User: The target is crystallin from Actinomycetes.

Target sequence: MTGRRAATTLWRPTGPTELALVRELDWRAWPPRLPEQPIFYPVLNEDYAVRIARDWNVKHDGAGYVTRFDVDTEFLSRYPVRQAGGRTILELWVPAEELDEFNAHIVGEIQVVHEFP

Starting antibody Fv, numbered sequentially along each chain: VH: QVELVQSGAEVKKPGESLKISCKGSGYTFTDVSIGWVRQAPGKGLEWMGEIYEDDSEPEYSPSFQGQVTISADKSISTAYLQWSSLKASDTAMYYCARYDHITRAFDYWGQGTLVTVSS VL: DIALTQPASVSGSPGQSITISCTGTSSDVGSIVFVSWYQQHPGKAPKLMIYEFIYRPSGVSNRFSGSKSGNTASLTISGLQAEDEADYYCSSEAYRERDFVFGGGTKLTVL

Backbone model:
């Protein structure tokens, strides 16, 4: 531990099934993607995550959650920030095959910051 | 209900200008864009570009950069596609479609505007 | 750039199931991401049938389903009906830049 690294805060909207797997991983990692999920896409804006969790996850998963976690900023530089809508709709596209390496750069725990029943 | 209503069919000559419109209703504009999709007679769909309704800077497919202008007037919820000088090869059906970032797809489409350019 | 390859046509009889494939090919690099499927009847606008490989929008029959295996997305239509006769297009977003790519389309004939 020779020094601190800068960390970037990310959010991810999710449902109960993925959240249970995050819990089984001790809140330190995201589970492997399903075959139809070639991209893991955390978002850079909490309000965007809230809209997805409330408007999509509740409908499709029965409940929605917004998680928050930090990742080493230098590691994240390999992923360009993508604008997926208006100016506040910002996300990163992490290929599923890179998720194990991504998880190794998570700083601290993944936290639930919003819940929608 | 989300609805996209396009301006009517156009018959033009080469070299003329044209601006067609797509008016949206029934949704909130902060999280969507309006895309333009070309379909030449008997051909498939081609994405031309898009515009976010609260942003003045469109994005273009590399194949269409510099060939058309995409714009919007958010006060009337309307997107536009325009040509400064039409060519016969611009004859096609032109659709507007709403891109929804949550579904990551074109979830609602206008009825299309047929543009015919002939000498 | 990514290109999407679909069969030019497929056919089936009423009541059968058919599958339409959409395979990504690239001269540079890329996999299919966020694949959607659109149905287009003659003279009509396309209609979204499937998004993100597998999800149906509200109002789309559960006879339509999507799947992914490797770099191929598939649309399956079960219990074929005459109204399913149409052109079907897949699409994918480009990974590196803001762009959308459609497949060439598949004409489905029923009977």
């Amino acid at each position: 531990m020779t020094g601190r690294r800068a960390a970037t805060t990310l959010w991810r909207p999710t449902g109960p099934t993925e959240l249970a797997l995050v819990r089984e991983l001790d809140w330190r990692a995201w589970p492997p993607r399903l075959p139809e999920q070639p991209i893991f896409y955390p978002v850079l804006n909490e309000d965007y995550a809230v809209r997805i969790a409330r408007d999509w996850n509740v409908k499709h998963d029965g409940a929605g959650y917004v998680t928050r976690f930090d990742v080493d900023t230098e590691f994240l530089s390999r992923y360009p920030v993508r604008q997926a809508g208006g100016r506040t709709i910002l996300e990163l596209w992490v290929p599923a095959e890179e998720l194990d390496e991504f998880n190794a750069h998570i700083v601290g725990e993944i936290q639930v910051v919003h819940e929608f029943p | 209900q989300v609805e996209l209503v396009q301006s009517g069919a156009e018959v033009k000559k080469p070299g003329e200008s044209l601006k067609i419109s797509c008016k949206g209703s029934g949704y909130t504009f902060t999280d969507v864009s309006i895309g333009w999709v070309r379909q030449a007679p008997g051909k498939g769909l081609e994405w031309m570009g898009e515009i976010y309704e609260d942003d003045s800077e469109p994005e273009y497919s590399p194949s269409f950069q510099g060939q058309v202008t995409i714009s919007a007037d958010k006060s009337i919820s309307t997107a536009y596609l325009q040509w400064s000088s039409l060519k016969a090869s611009d004859t096609a059906m032109y659709y507007c479609a709403r891109y929804d970032h949550i579904t990551r797809a074109f979830d609602y489409w206008g009825q299309g505007t047929l543009v015919t350019v002939s000498s | 750039d990514i290109a999407l390859t679909q069969p030019a046509s497929v056919s089936g009889s009423p009541g059968q199931s058919i599958t339409i494939s959409c395979t990504g090919t690239s001269s540079d690099v890329g996999s299919i991401v966020f694949v959607s499927w659109y149905q287009q009847h003659p003279g009509k606008a396309p209609k979204l049938m499937i998004y993100e490989f597998i999800y149906r929008p509200s109002g789309v029959s559960n006879r339509f389903s999507g799947s992914k295996s490797g770099n191929t997305a598939s649309l399956t239509i079960s219990g074929l009906q005459a109204e399913d006769e149409a052109d079907y297009y897949c699409s994918s977003e480009a990974y590196r830049e803001r762009d959308f790519v459609f497949g060439g389309g598949t004409k489905l004939t029923v009977l």

Model: All structures and binding effects here are computed predictions, not laboratory measurements.

User: Heavy-chain Y52 rests on target A84 and G85, and light-chain E97 grazes target R82. I'm worried Y52->F/E97->L might wreck binding. Should I be?

Model: No, predicted binding stays about the same, so the starting sequence remains the working design. F52 lies against target Q83 and G85, and L97 still only grazes R82. Neither the hydroxyl nor the charge seems essential.

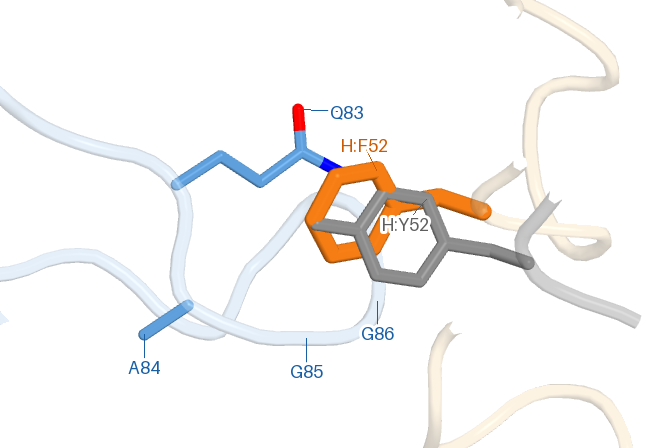
Heavy-chain Y52->F beside target Q83 to G86, with the old side chain gray, the new one orange and target residues blue. Throughout, dashed lines are the polar contacts of just the one model drawn; the text follows the consensus of the predictions, so the two can differ.

User: Is heavy-chain Y52->T/light-chain Y55->I harmful or helpful? The first tyrosine meets target A84 and G85, the second target W56.

Model: Harmful, the predictions suggest. T52 hydrogen-bonds to the target G85 backbone and I55 still meets W56, but smaller side chains may not replace the rings' broad surfaces.

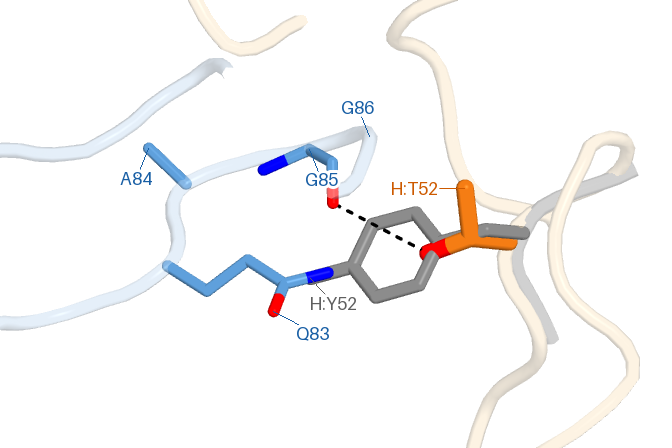
Heavy-chain Y52->T beside target Q83 to G86.

User: Light-chain Y51 hydrogen-bonds to target W56 and H60, and light-chain R98 sits near the likewise positive target R82. Predict the consequence of Y51->L/R98->E for target engagement.

Model: Probably weaker engagement. L51 touches W56 but makes neither hydrogen bond, E98 hardly reaches R82, and light-chain contacts with target I39, Y41 and W93 are lost. That may outweigh any relief from charge repulsion.

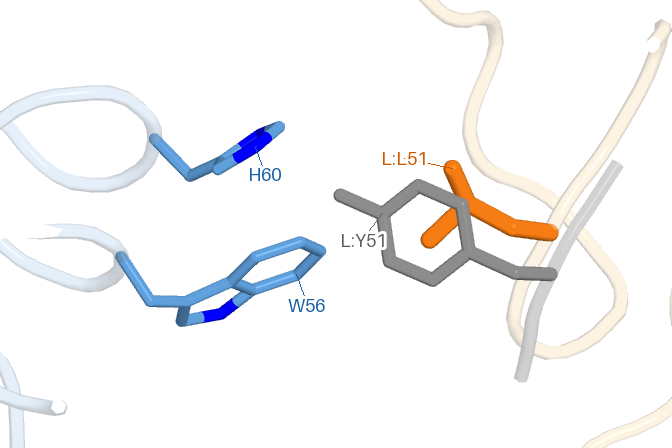
Light-chain Y51->L with target W56 and H60.

User: Does heavy-chain Y52->F/H101->G strengthen or weaken the complex? Y52 contacts target A84 and G85, and H101 contacts target Y48, A84 and I89.

Model: It strengthens the modelled complex, and this becomes the working design. F52 meets target Q83 and G85, while G101 only brushes Y48 and A84. Heavy-chain T30 gains a backbone hydrogen bond with target G86, and heavy-chain I102 reaches target R51. Since Y52->F looked neutral in another pairing, glycine may be letting the loop settle, though its effect isn't isolated.

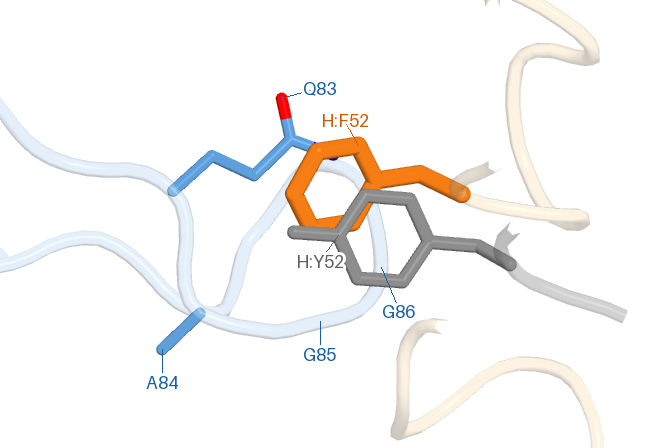
Heavy-chain Y52->F with target Q83 to G86.

User: Heavy-chain T30 now has that bond to target G86, and light-chain R56 skims target H60. Should I worry that T30->Y/R56->F might wreck binding?

Model: Yes, binding is predicted to worsen. Y30 keeps the backbone bond, F56 has no stable target contact, and light-chain E52 stops packing against target Y41. These small shifts don't clearly explain the decline.

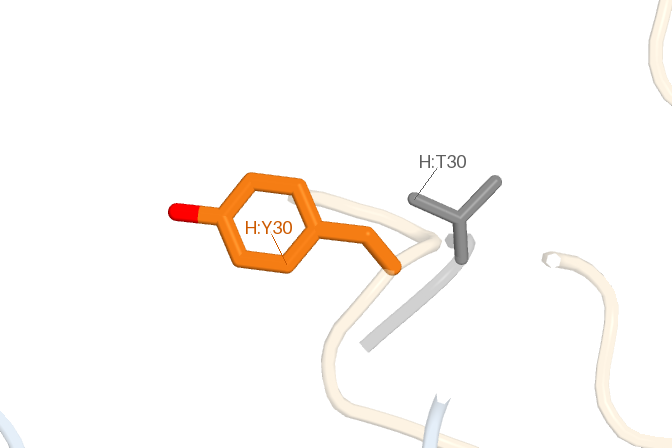
Heavy-chain T30->Y, with no target residue near enough to draw.

User: Is heavy-chain D31->R/light-chain I54->L harmful or helpful? D31 lightly touches target R51, A84 to G86 and I89, while I54 leans on target E36.

Model: Very harmful, by prediction. R31 presses a positive charge against target R51, so repulsion is plausible. L54 still meets E36 but may share the blame, as neighboring light-chain E52 and F53 lose contacts with target Y41 and E36, respectively.

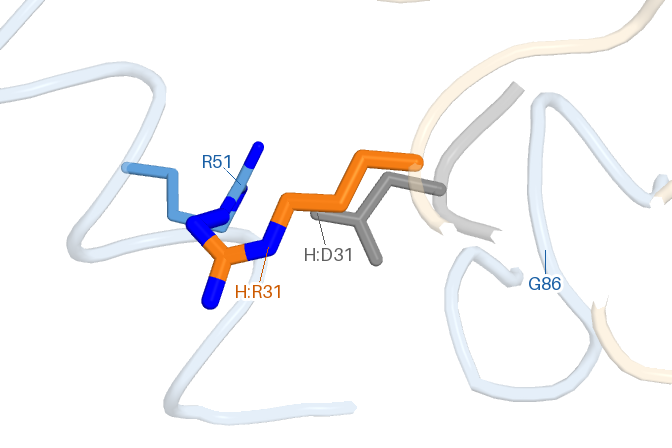
Heavy-chain D31->R with target R51 and G86.

User: Heavy-chain Y99 sits against target A84, and light-chain I54 against target E36. Predict what Y99->F/I54->L does to engagement.

Model: Probably much weaker engagement. F99 scarcely reaches A84, L54 has no lasting contact, and light-chain Y51 loses its hydrogen bond to target W56. Both designs containing I54->L fare very badly, hinting that isoleucine's branching matters, although neither tests it alone.

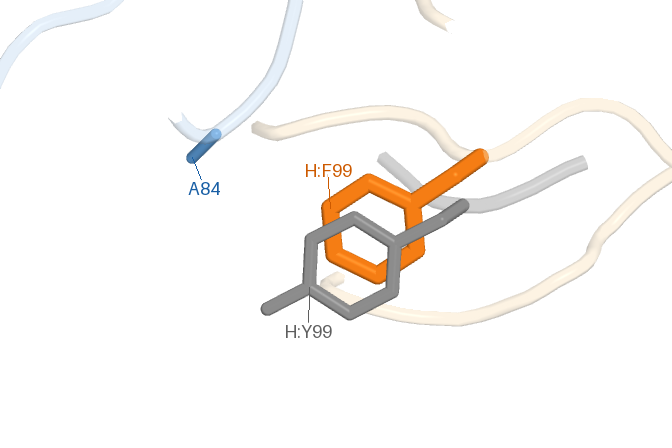
Heavy-chain Y99->F with target A84.

User: Does heavy-chain V32->Y/G101->F strengthen or weaken the complex? V32 grazes target G85 and G86, and G101 grazes target Y48 and A84.

Model: It is predicted to do neither, so the working design stands. Y32 stays marginal, while F101 nestles against target Y48, R51, A84 and I89. Losses elsewhere, including heavy-chain T30's backbone bond, may offset that packing. Position 101 apparently has room for a ring.

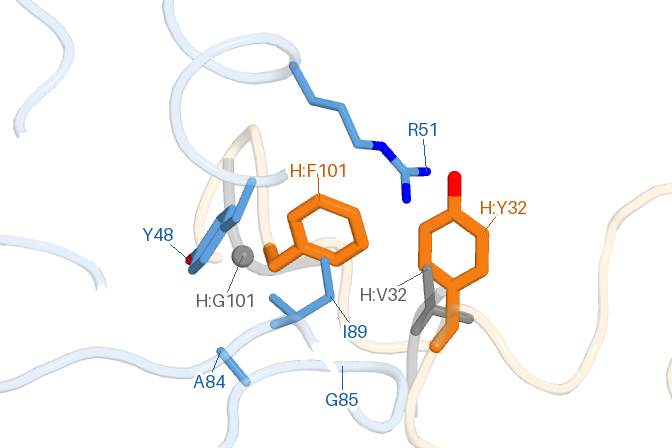
Heavy-chain V32->Y/G101->F with target Y48, R51, A84, G85 and I89.

User: Heavy-chain Y99 contacts target A84, and heavy-chain I102 contacts target R51 and W56. I'm worried Y99->F/I102->L might spoil binding. Should I be?

Model: Yes, weaker binding is expected. F99 again loosens from A84. L102 meets target R51 and I52 and hydrogen-bonds to W56 through its backbone, but light-chain Y51 and E52 lose their bonds to target W56 and Y41. Either mutation could be responsible, though Y99->F now appears in two setbacks.

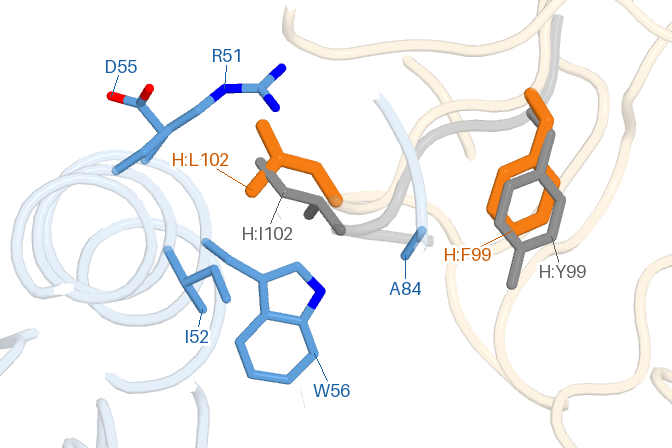
Heavy-chain Y99->F/I102->L with target R51, I52, D55, W56 and A84.

User: Is heavy-chain V32->Y/light-chain A94->S harmful or helpful? V32 brushes target G85 and G86, and A94's backbone hydrogen-bonds to target R82.

Model: Very harmful, according to the predictions. Y32 remains peripheral, S94 loses the bond and only skims target R82 and W93, and light-chain Y51 loses its bond to target W56. V32->Y was tolerated in another pairing, so suspicion falls on serine, which may unsettle its loop.

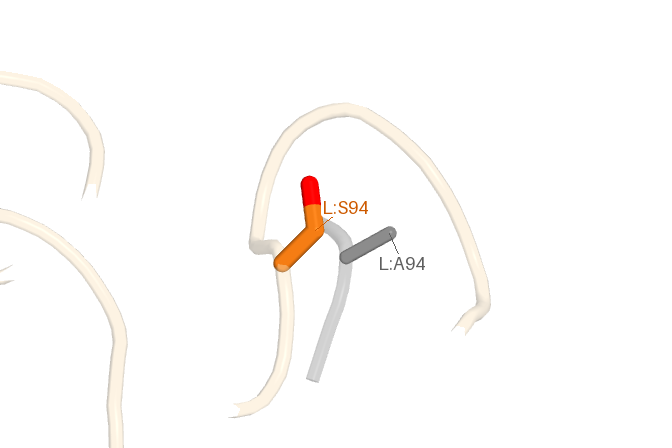
Light-chain A94->S, with no target residue near enough to draw.

User: Predict the consequence of heavy-chain T103->L/R104->H for engagement. T103 has no consistent target contact, while R104 lies against target Y41 and forms a salt bridge with target E91.

Model: Probably stronger engagement, and both mutations join the working design. H104 packs against Y41 and E91 and hydrogen-bonds to E91. L103 just reaches target W56, and heavy-chain I102 gains target I52. A compact polar ring may fit better than arginine, or leucine may help position the loop; the two can't be separated.

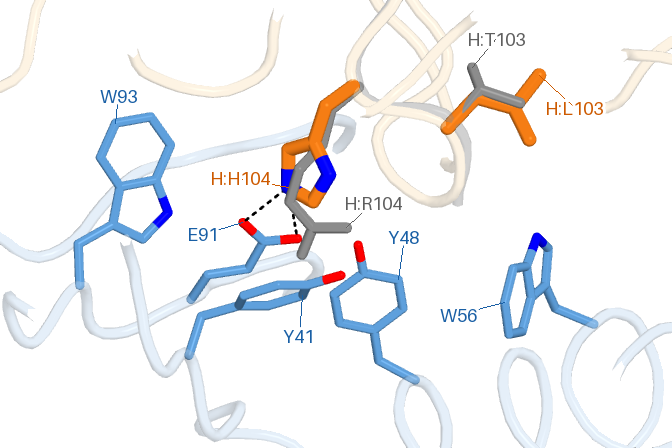
Heavy-chain T103->L/R104->H with target Y41, Y48, W56, E91 and W93.

User: Light-chain A94 and E97 both hydrogen-bond to target R82 through their backbones. Does A94->M/E97->W strengthen or weaken the complex?

Model: Neither, as modelled, so they aren't kept. M94 preserves its bond, while W97 merely grazes R82. With methionine tolerated, any trouble from serine at 94 is more likely about polarity or loop shape than size.

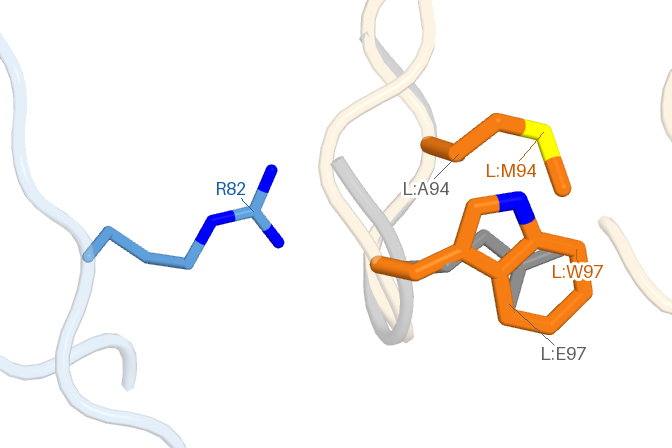
Light-chain A94->M/E97->W with target R82.

User: Light-chain E52 hydrogen-bonds to target Y41, and light-chain Y55 rests on target W56. Should I worry about E52->D/Y55->W?

Model: No, it seems to leave predicted binding alone, and the working design stays. The shorter D52 loses steady contact, and light-chain Y51 loses its bond to target H60, but W55 covers both W56 and H60. The larger ring may compensate.

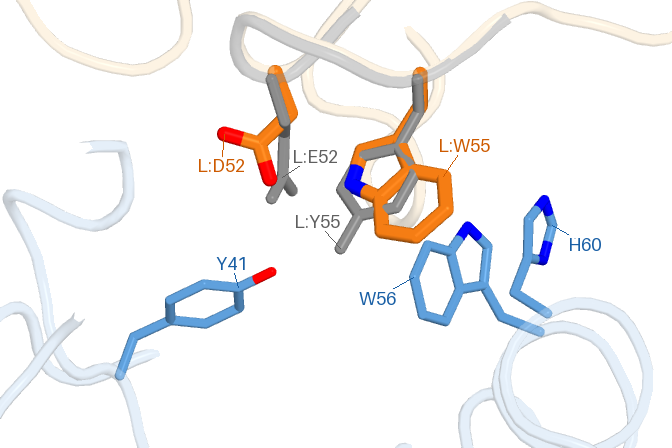
Light-chain E52->D/Y55->W with target Y41, W56 and H60.

User: Is heavy-chain D54->S/light-chain S58->E harmful or helpful? D54 touches target G86 and hydrogen-bonds to the target R87 backbone, and S58 hydrogen-bonds to target K59.

Model: Neither, by prediction, so the working design is unchanged. S54 keeps both contacts and adds packing against R87, while E58 forms a salt bridge with K59. That bridge may gain little because pairing charges costs them contact with water.

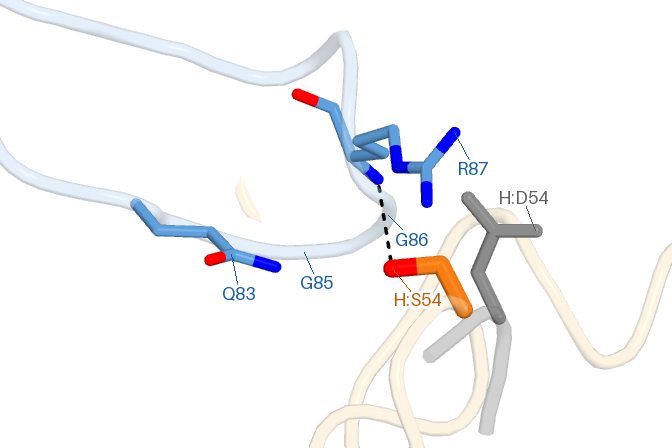
Heavy-chain D54->S with target Q83, G85, G86 and R87.

User: Heavy-chain I102 sits against target R51, I52 and W56, and light-chain Y51 hydrogen-bonds to target W56 and H60. Predict the consequence of I102->Y/Y51->W.

Model: Probably far weaker engagement. Y102 keeps I52 and W56 but loses R51, and W51 touches W56 without either hydrogen bond. Light-chain Y55 and S58 also lose their contacts with target W56 and K59. Two bulkier side chains may crowd this helix.

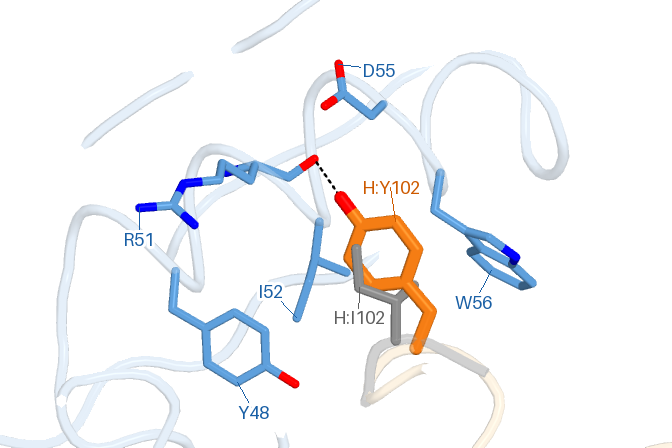
Heavy-chain I102->Y with target Y48, R51, I52, D55 and W56.

User: Which design comes out best overall?

Model: The one carrying heavy-chain Y52->F/H101->G/T103->L/R104->H, with the light chain unchanged. It is predicted to bind far better than the start, and its interface is modelled with confidence.

Final sequence: VH: QVELVQSGAEVKKPGESLKISCKGSGYTFTDVSIGWVRQAPGKGLEWMGEIFEDDSEPEYSPSFQGQVTISADKSISTAYLQWSSLKASDTAMYYCARYDGILHAFDYWGQGTLVTVSS VL: DIALTQPASVSGSPGQSITISCTGTSSDVGSIVFVSWYQQHPGKAPKLMIYEFIYRPSGVSNRFSGSKSGNTASLTISGLQAEDEADYYCSSEAYRERDFVFGGGTKLTVL

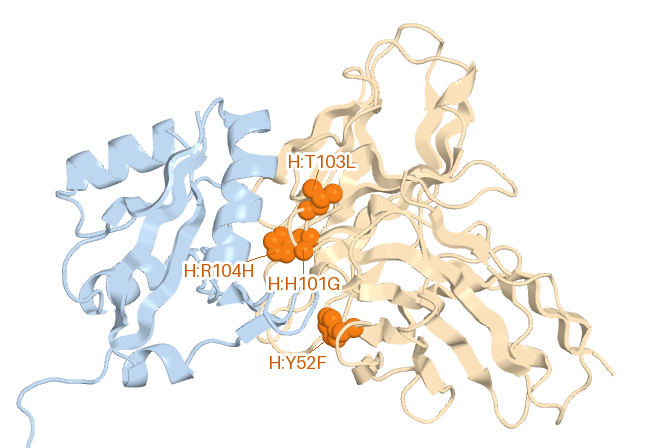
The whole final complex, with the target pale blue, the binder pale orange and side chains that differ from the start as orange spheres.

User: What does this target want from a binder?

Model: In the heavy chain, the predictions favor glycine at 101, whose backbone bonds to target Y48 and A84 in the final design, though phenylalanine is tolerated. They favor isoleucine at 102 against target R51, I52 and W56, and leucine at 103 paired with histidine at 104, which meets target Y41 and E91. They also favor an aromatic ring at 52 by target G85, tyrosine at 99 by target A84, and keeping the acid at 31 opposite target R51.

In the light chain, they favor tyrosine at 51: every design that loses its hydrogen bond to target W56 fares worse. A ring at 55 suits the same tryptophan, isoleucine at 54 suits target E36, and a nonpolar residue at 94 keeps the backbone bond to target R82. Light-chain V33, F34 and Y95 cover target I39 and W93, though no mutation tests them.

The predictions argue against a positive charge at heavy-chain 31, replacing light-chain Y51, and the seemingly mild heavy-chain Y99->F, light-chain I54->L and light-chain A94->S. Because the mutations come in pairs, each of these single-position preferences is an inference.